# A nanobody against the helical face of a FrmR-family regulator

The surface this binder covers is made of helices and mixes positively charged side chains with polar and small residues. It belongs to a DNA-binding transcriptional regulator of the FrmR family from Bacillaceae.

Target sequence: MKYDDNIKNRMKRIQGQISGVLKMMEEEKDCKDVVTQLSAVKSALDRTSALVVSKNLEACIRQADSDENAEKLINEAVNLLVKSR

The binder is a nanobody of 114 residues, with three variable loops, CDR1 to CDR3, on a supporting framework.

Starting sequence: QVQLQESGGGLVQAGGSLRLSCAASGSNVIFVDIGWYRQAPGKQREFVAISQGGITSYAGSVKGRFTISRDNAKNTVYLQMNSLEPEDTAVYYCNVDDLLDMYWGQGTQVTVSA

Numbering is sequential along each chain, not by an antibody scheme. All structures and effects on binding here are computed, and none has been tested experimentally. Each design makes replacements in the running best, initially the starting nanobody, and is compared with it.

## CDR2 and CDR3 along the helices

What happens with leucine in place of Ile55 in CDR2? The design ranks worse. Ile55 rests against the target's Thr36, whereas the variant cannot be placed reliably on the target. Leucine is the same size but branches farther from the backbone, and the contacts do not explain why that matters here.

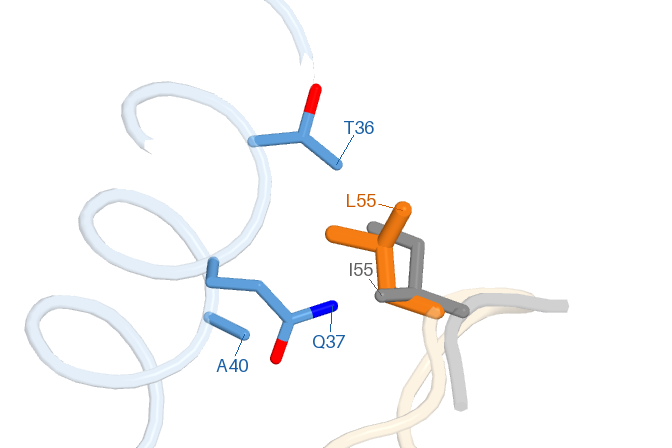
Leucine in place of Ile55, overlaid on the earlier pose near target Thr36, Gln37 and Ala40, with the old side chain gray, the new one orange and target residues blue. These views use one predicted model apiece and draw its polar contacts as dashes; only those that persist from model to model count as bonds in the text.

How does CDR2 take aspartate in place of Ile50 and tyrosine in place of Ser57? The pair is inferior by the score, and its position is uncertain. Ile50 lies against the target's Arg13, while Ser57 hydrogen-bonds to target Gln17 and Gln37. Aspartate removes a nonpolar surface and tyrosine adds a large ring, so either could be responsible.

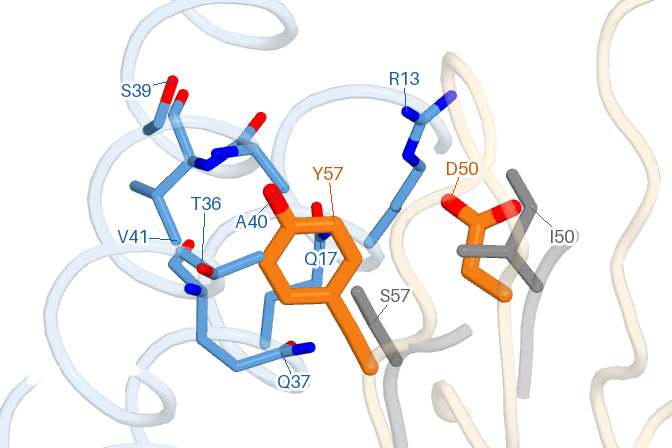
Aspartate 50 and tyrosine 57, overlaid on the earlier pose near target Arg13, Gln17 and Gln37.

And in CDR3, tyrosine in place of Asp97 with asparagine in place of Met102? This ranks worse too, with no dependable arrangement of the two proteins. Asp97 forms salt bridges, pairings of opposite charges, with the target's Arg10, Arg13 and Arg47, which neutral tyrosine cannot reproduce. The shorter, polar asparagine may also lose methionine's fit against target Asn6, Asn9 and Arg10.

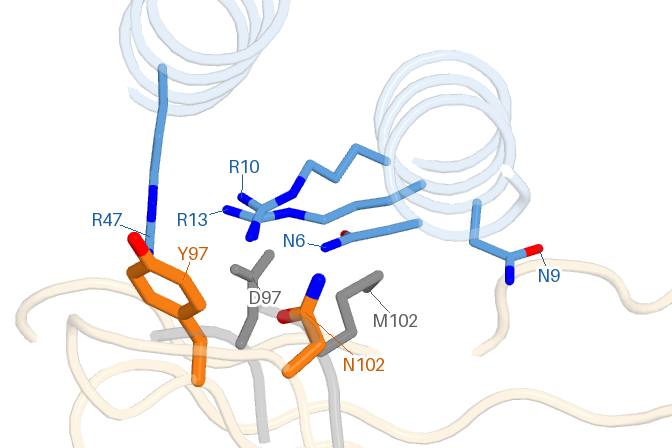
Tyrosine 97 and asparagine 102, overlaid on the earlier pose near target Asn9, Arg10, Arg13 and Arg47.

What of glycine in place of Thr56 in CDR2 and isoleucine in place of Leu100 in CDR3? The design ranks better and becomes the running best. Position 56 hydrogen-bonds to target Gln37 through its backbone, so glycine keeps that bond. Ile100 gives up leucine's backbone bond to target Asn6 and only grazes Arg10 and Leu51. Elsewhere, the binder's Lys63 settles against target Lys23, and its Leu99 against target Arg47. The gain may come from these adjustments, but neither replacement can be credited alone.

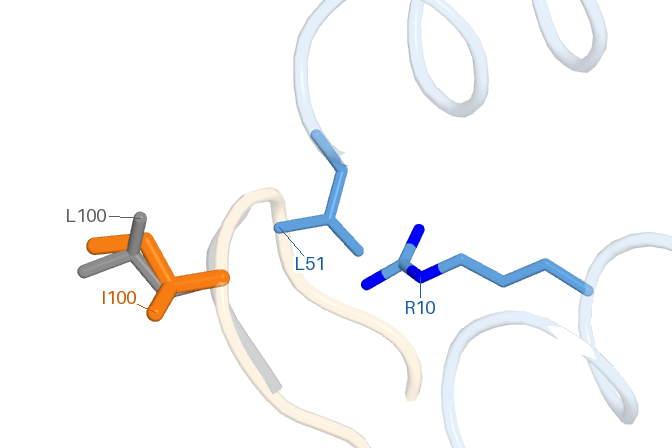
Isoleucine in place of Leu100, with target Arg10 and Leu51.

Now, what follows from tryptophan in place of Ile55 and glycine in place of Ser57, both in CDR2? The result is far inferior by the score, and the model finds no convincing placement. Tryptophan puts a bulky ring where isoleucine meets target Thr36, and glycine removes the hydroxyl that serves target Gln17 and Gln37.

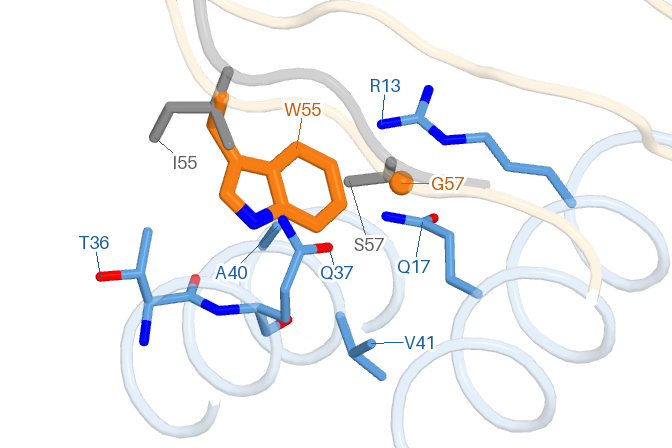
Tryptophan 55 and glycine 57, overlaid on the earlier pose near target Gln17, Thr36 and Gln37.

Suppose glycine in place of Ser57 comes instead with threonine in place of Ile100? Again the design ranks far worse, with its position unresolved. Ile100 has only a light touch on the target, so the lost serine hydroxyl, common to both designs, is the likelier cause, though it is not isolated.

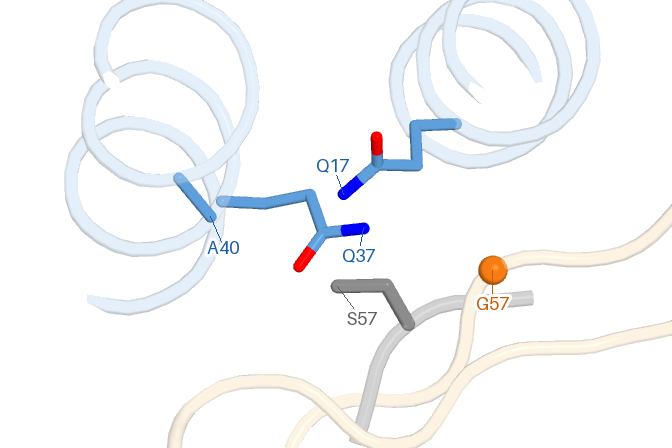
Glycine in place of Ser57, with target Gln17, Gln37 and Ala40.

How does CDR2 fare with arginine in place of Ile50 and glycine in place of Ala59? It ranks far worse, and no trustworthy complex emerges. Arginine brings a long, positive side chain to a position facing the target's positive Arg13, inviting repulsion and crowding. Glycine also removes the methyl group that sits against target Gly16.

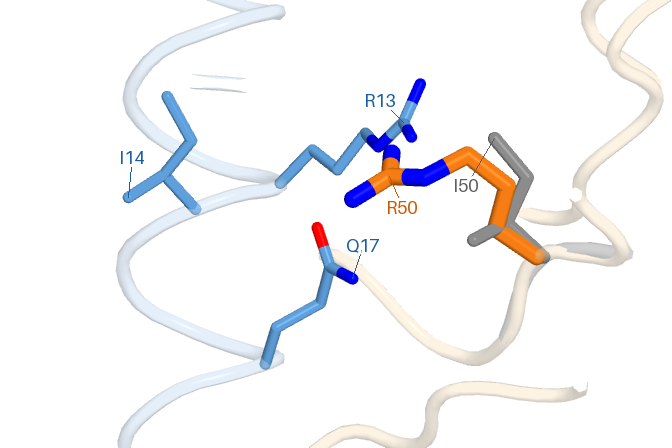
Arginine in place of Ile50, overlaid on the earlier pose near target Arg13, Ile14 and Gln17.

What if CDR3 carries arginine in place of Asp97, alanine in place of Asp98 and methionine in place of Leu99? By the score this is far inferior, and the placement is unreliable. In the running best, Asp97 pairs with target Arg10 and Arg13, Asp98 has no lasting contact, and Leu99 leans on target Arg47. Reversing the charge at 97 is the natural suspect, since it turns attraction into repulsion.

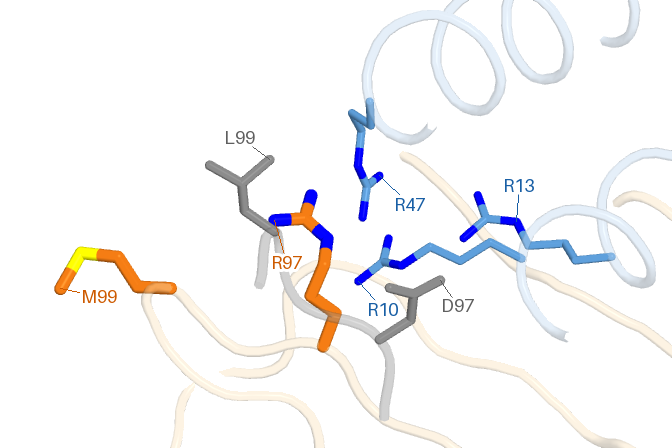
Arginine 97 and methionine 99, overlaid on the earlier pose near target Arg10, Arg13 and Arg47.

## Around the target's Gly16, Gln17 and Arg13

What does threonine in place of Ala59, in CDR2, do by itself? It ranks better and is carried forward. Threonine keeps the contact with target Gly16 and adds a hydrogen bond to target Ser19, although the binder's Lys63 no longer rests on target Lys23. Glycine leaves room on a helix surface, and threonine appears to use it to bring a hydroxyl within reach of the serine.

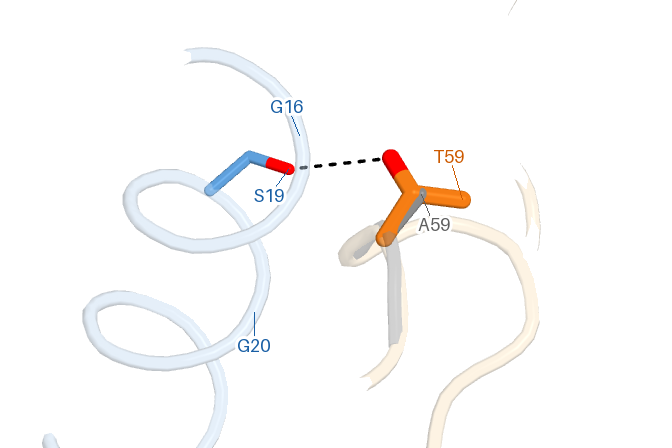
Threonine in place of Ala59, with target Gly16, Ser19 and Gly20.

Consider valine in place of Ile50 and alanine in place of Gly56 in CDR2, with lysine in place of Leu99 in CDR3: where does that rank? The design is superior by the score, and all three replacements enter the running best. Valine still meets target Arg13, and alanine keeps the backbone bond to target Gln37. Where Leu99 by now only brushes the target, lysine lies along its Arg47, perhaps using its hydrocarbon stem despite the like charge. The binder's Ile100 also gains a backbone hydrogen bond to target Arg10.

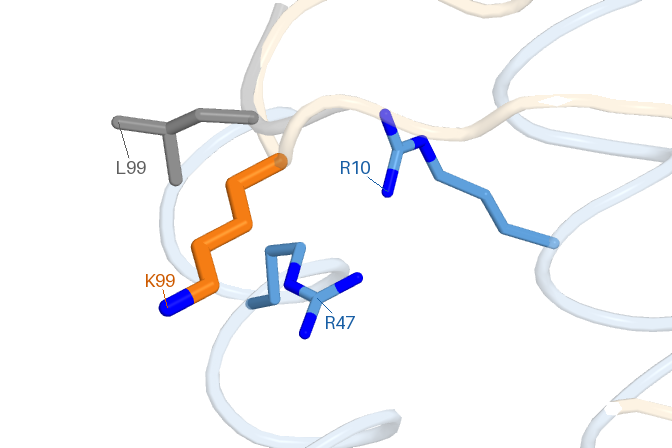
Lysine in place of Leu99, with target Arg10 and Arg47.

What about going back to isoleucine in place of Val50? The ranking is about the same, so valine stays. Both lie against target Arg13, and a new hydrogen bond from the binder's Gln52 to target Gln17 brings no clear advantage. This suggests that the preceding gain owes more to position 56 or 99.

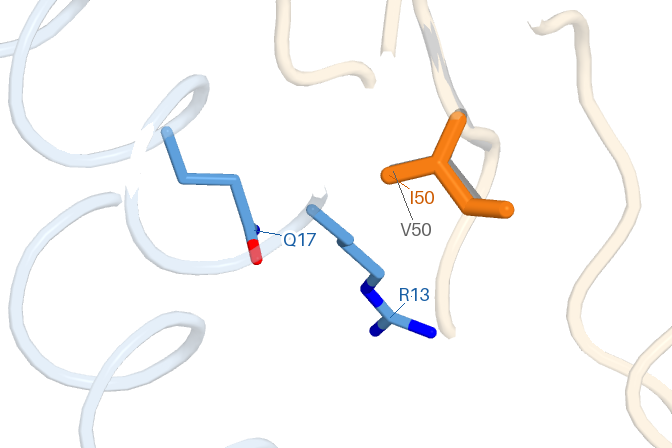
Isoleucine in place of Val50, with target Arg13 and Gln17.

What comes of tryptophan in place of Tyr58 and arginine in place of Thr59 in CDR2, plus glutamate in place of Asp101 in CDR3? The design comes out roughly level and is not kept. Positions 58 and 101 only skim the target, before and after. Arg59 still covers target Gly16 but loses the bond to Ser19, and the binder's Met102 leaves target Asn6. Gains elsewhere may offset this: the binder's Gln52 bonds to target Gln17, and its Lys63 meets target Lys23 and forms a salt bridge with Glu27.

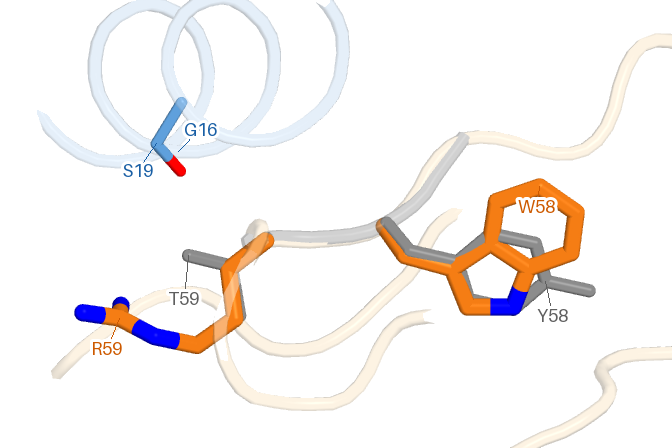
Tryptophan 58 and arginine 59, with target Gly16 and Ser19.

And threonine in place of Ser57, histidine in place of Thr59 and glutamine in place of Asp97, across CDR2 and CDR3? This ranks far worse, leaving the binder's position in doubt. Threonine keeps a hydroxyl but adds bulk beside target Gln17 and Gln37, histidine displaces the partner of target Ser19, and glutamine has no charge to offer the target's arginines. Their shares cannot be separated.

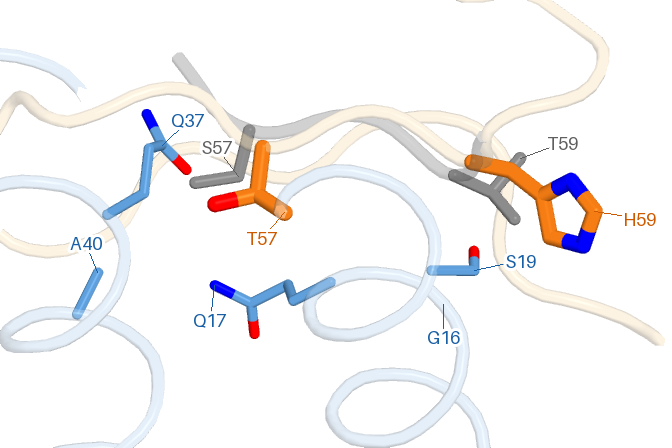
Threonine 57 and histidine 59, overlaid on the earlier pose near target Gly16, Gln17, Ser19 and Gln37.

What does glutamate in place of Ser57 do alone? It is far inferior by the score, with no settled complex. Here the loss belongs to one position. Serine fits against target Gln17 and bonds to both it and Gln37, and a longer, charged side chain probably cannot do the same. With the tyrosine, glycine and threonine designs, this suggests a snug site that suits a small hydroxyl.

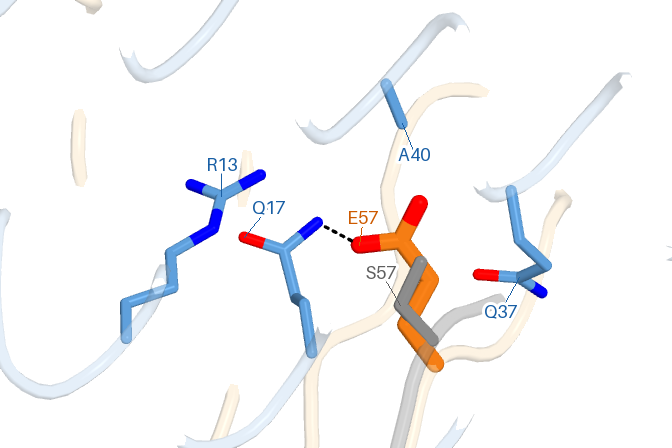
Glutamate in place of Ser57, with target Arg13, Gln17, Gln37 and Ala40.

## CDR1 and the near side of CDR2

How do glutamate in place of Gln52 and leucine in place of Ile55 fare together in CDR2? They rank better and join the running best. Gln52 hydrogen-bonds to target Arg13 and to the backbone of Ala40, against which it also rests. Glutamate, similar in size but negative, forms salt bridges with target Arg13 and Arg47 instead. Leucine keeps the contact with target Thr36, while the binder's Ser57 loses its bond to target Gln17. Since leucine alone ranks worse in the starting design, the new charge is the likelier source of the gain, though the background has changed too.

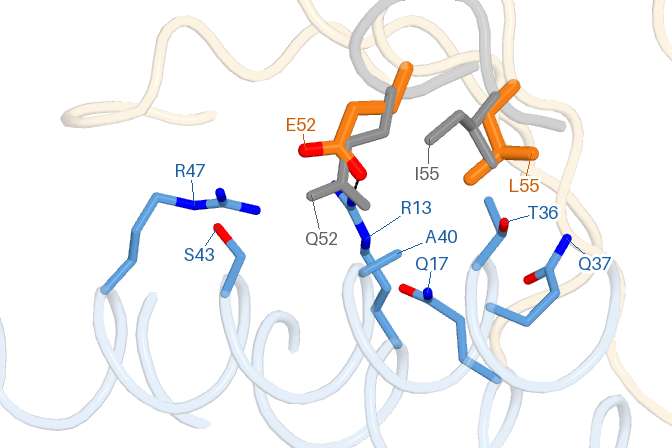
Glutamate 52 and leucine 55, with target Arg13, Thr36, Ala40 and Arg47.

What happens in CDR1 with threonine in place of Val29? The ranking hardly moves, and valine stays. The two have similar shapes, and neither makes lasting contact with the target, so the hydroxyl has no evident partner there.

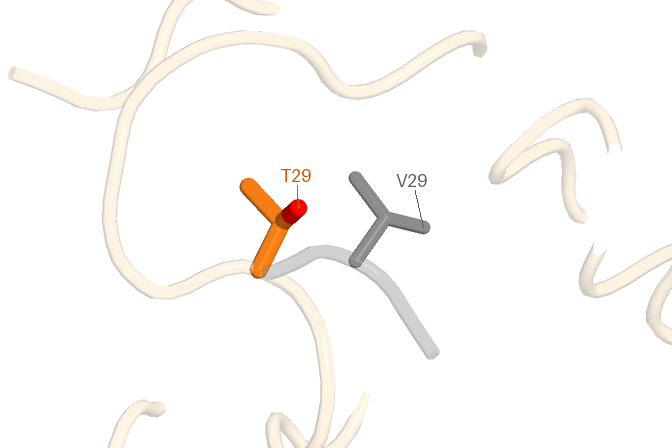
Threonine in place of Val29, with no target residue close enough to draw.

Take tyrosine in place of Asp33, isoleucine in place of Glu52 and tyrosine in place of Lys99, one in each loop: what then? The design ranks far worse and cannot be positioned with any assurance. Asp33 and Glu52 each pair with target Arg13 and Arg47, and both charges vanish together. Tyrosine does relieve the like-charge encounter between Lys99 and target Arg47, but any benefit seems to be outweighed.

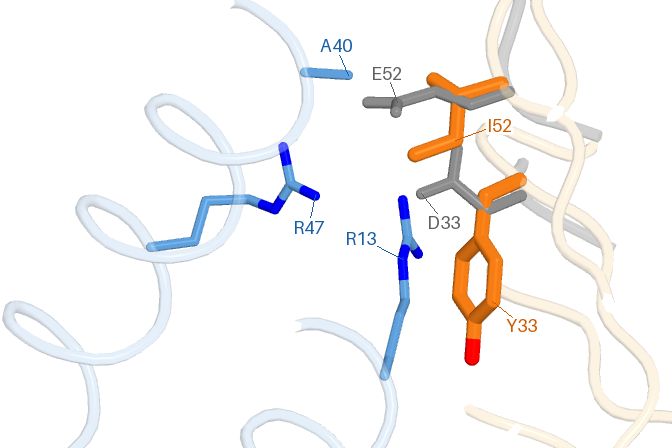
Tyrosine 33 and isoleucine 52, overlaid on the earlier pose near target Arg13, Ala40 and Arg47.

What about arginine in place of both Ile30 in CDR1 and Gly53 in CDR2? By the score there is little difference, and the running best stands. Neither position holds a contact with the target, before or after. Added positive charge thus seems tolerable where it does not engage the target.

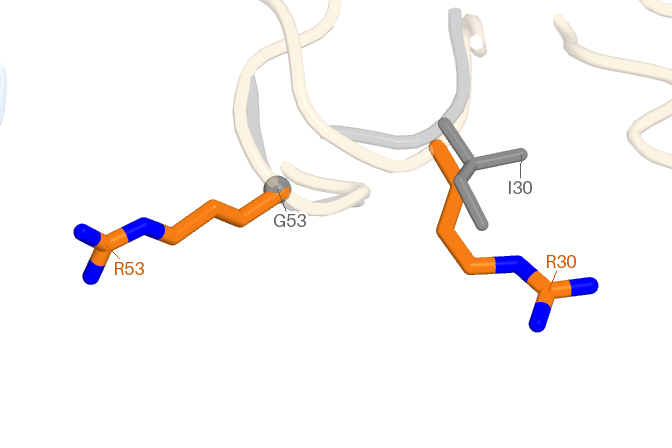
Arginines in place of Ile30 and Gly53, with no target residue close enough to draw.

How does the binder respond to threonine in place of Val29 and histidine in place of Phe31 in CDR1, with isoleucine in place of Val50 in CDR2? It ranks about the same, and the replacements are not kept. Positions 29 and 31 remain without steady partners, and position 50 again meets target Arg13. The binder's Asp33 loses its salt bridge to target Arg47 at no clear cost, perhaps because Glu52 also serves that arginine.

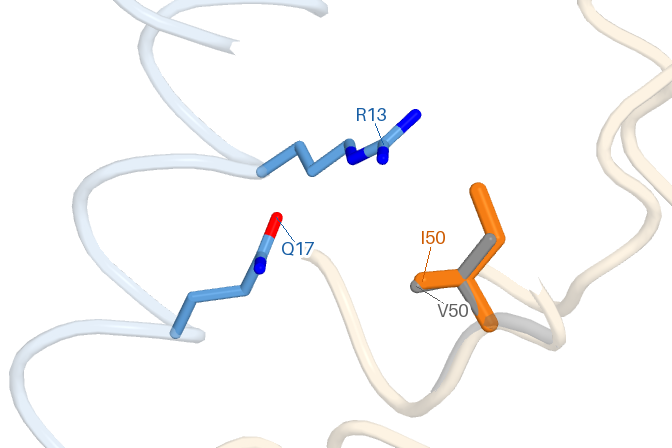
Isoleucine in place of Val50, with target Arg13 and Gln17.

## The whole interface

The best design overall is the one that introduces Glu52 and Leu55, and it also carries Val50, Ala56, Thr59, Lys99 and Ile100. It ranks far better than the start, and its predicted interface is moderately confident.

Its sequence: QVQLQESGGGLVQAGGSLRLSCAASGSNVIFVDIGWYRQAPGKQREFVAVSEGGLASYTGSVKGRFTISRDNAKNTVYLQMNSLEPEDTAVYYCNVDDKIDMYWGQGTQVTVSA

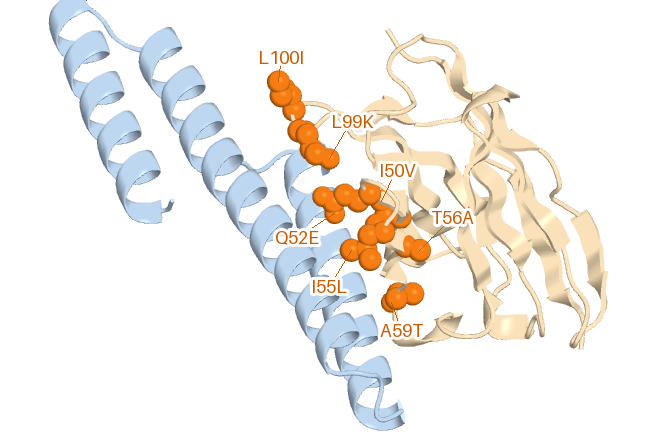
The whole final complex, with the target pale blue, the binder pale orange and side chains that differ from the start as orange spheres.

What does this target want from a binder? The predictions favor negative charge facing its arginines: the binder's Asp33 and Glu52 pair with target Arg13 and Arg47, and Asp97 with target Arg10 and Arg13. They favor serine at binder position 57, beside target Gln17 and Gln37, and threonine over alanine at 59, where it reaches target Ser19.

Modest nonpolar side chains suit binder position 50, against target Arg13, and position 55, against target Thr36, although leucine at 55 depends on context. Positions 56 and 100 bond through their backbones. The binder's Tyr37, Phe47, Met102 and Trp104 supply further modelled contact along the helix bearing target Asn9 and Arg13, while positions 29 to 31 and 53 appear tolerant.

The predictions argue against replacing Ser57, removing the acids that face the arginines, or putting a charge at 50 or a bulky ring at 55. Only glutamate at 57 is shown to be unfavorable on its own among these, and the other warnings are inferred from combined replacements.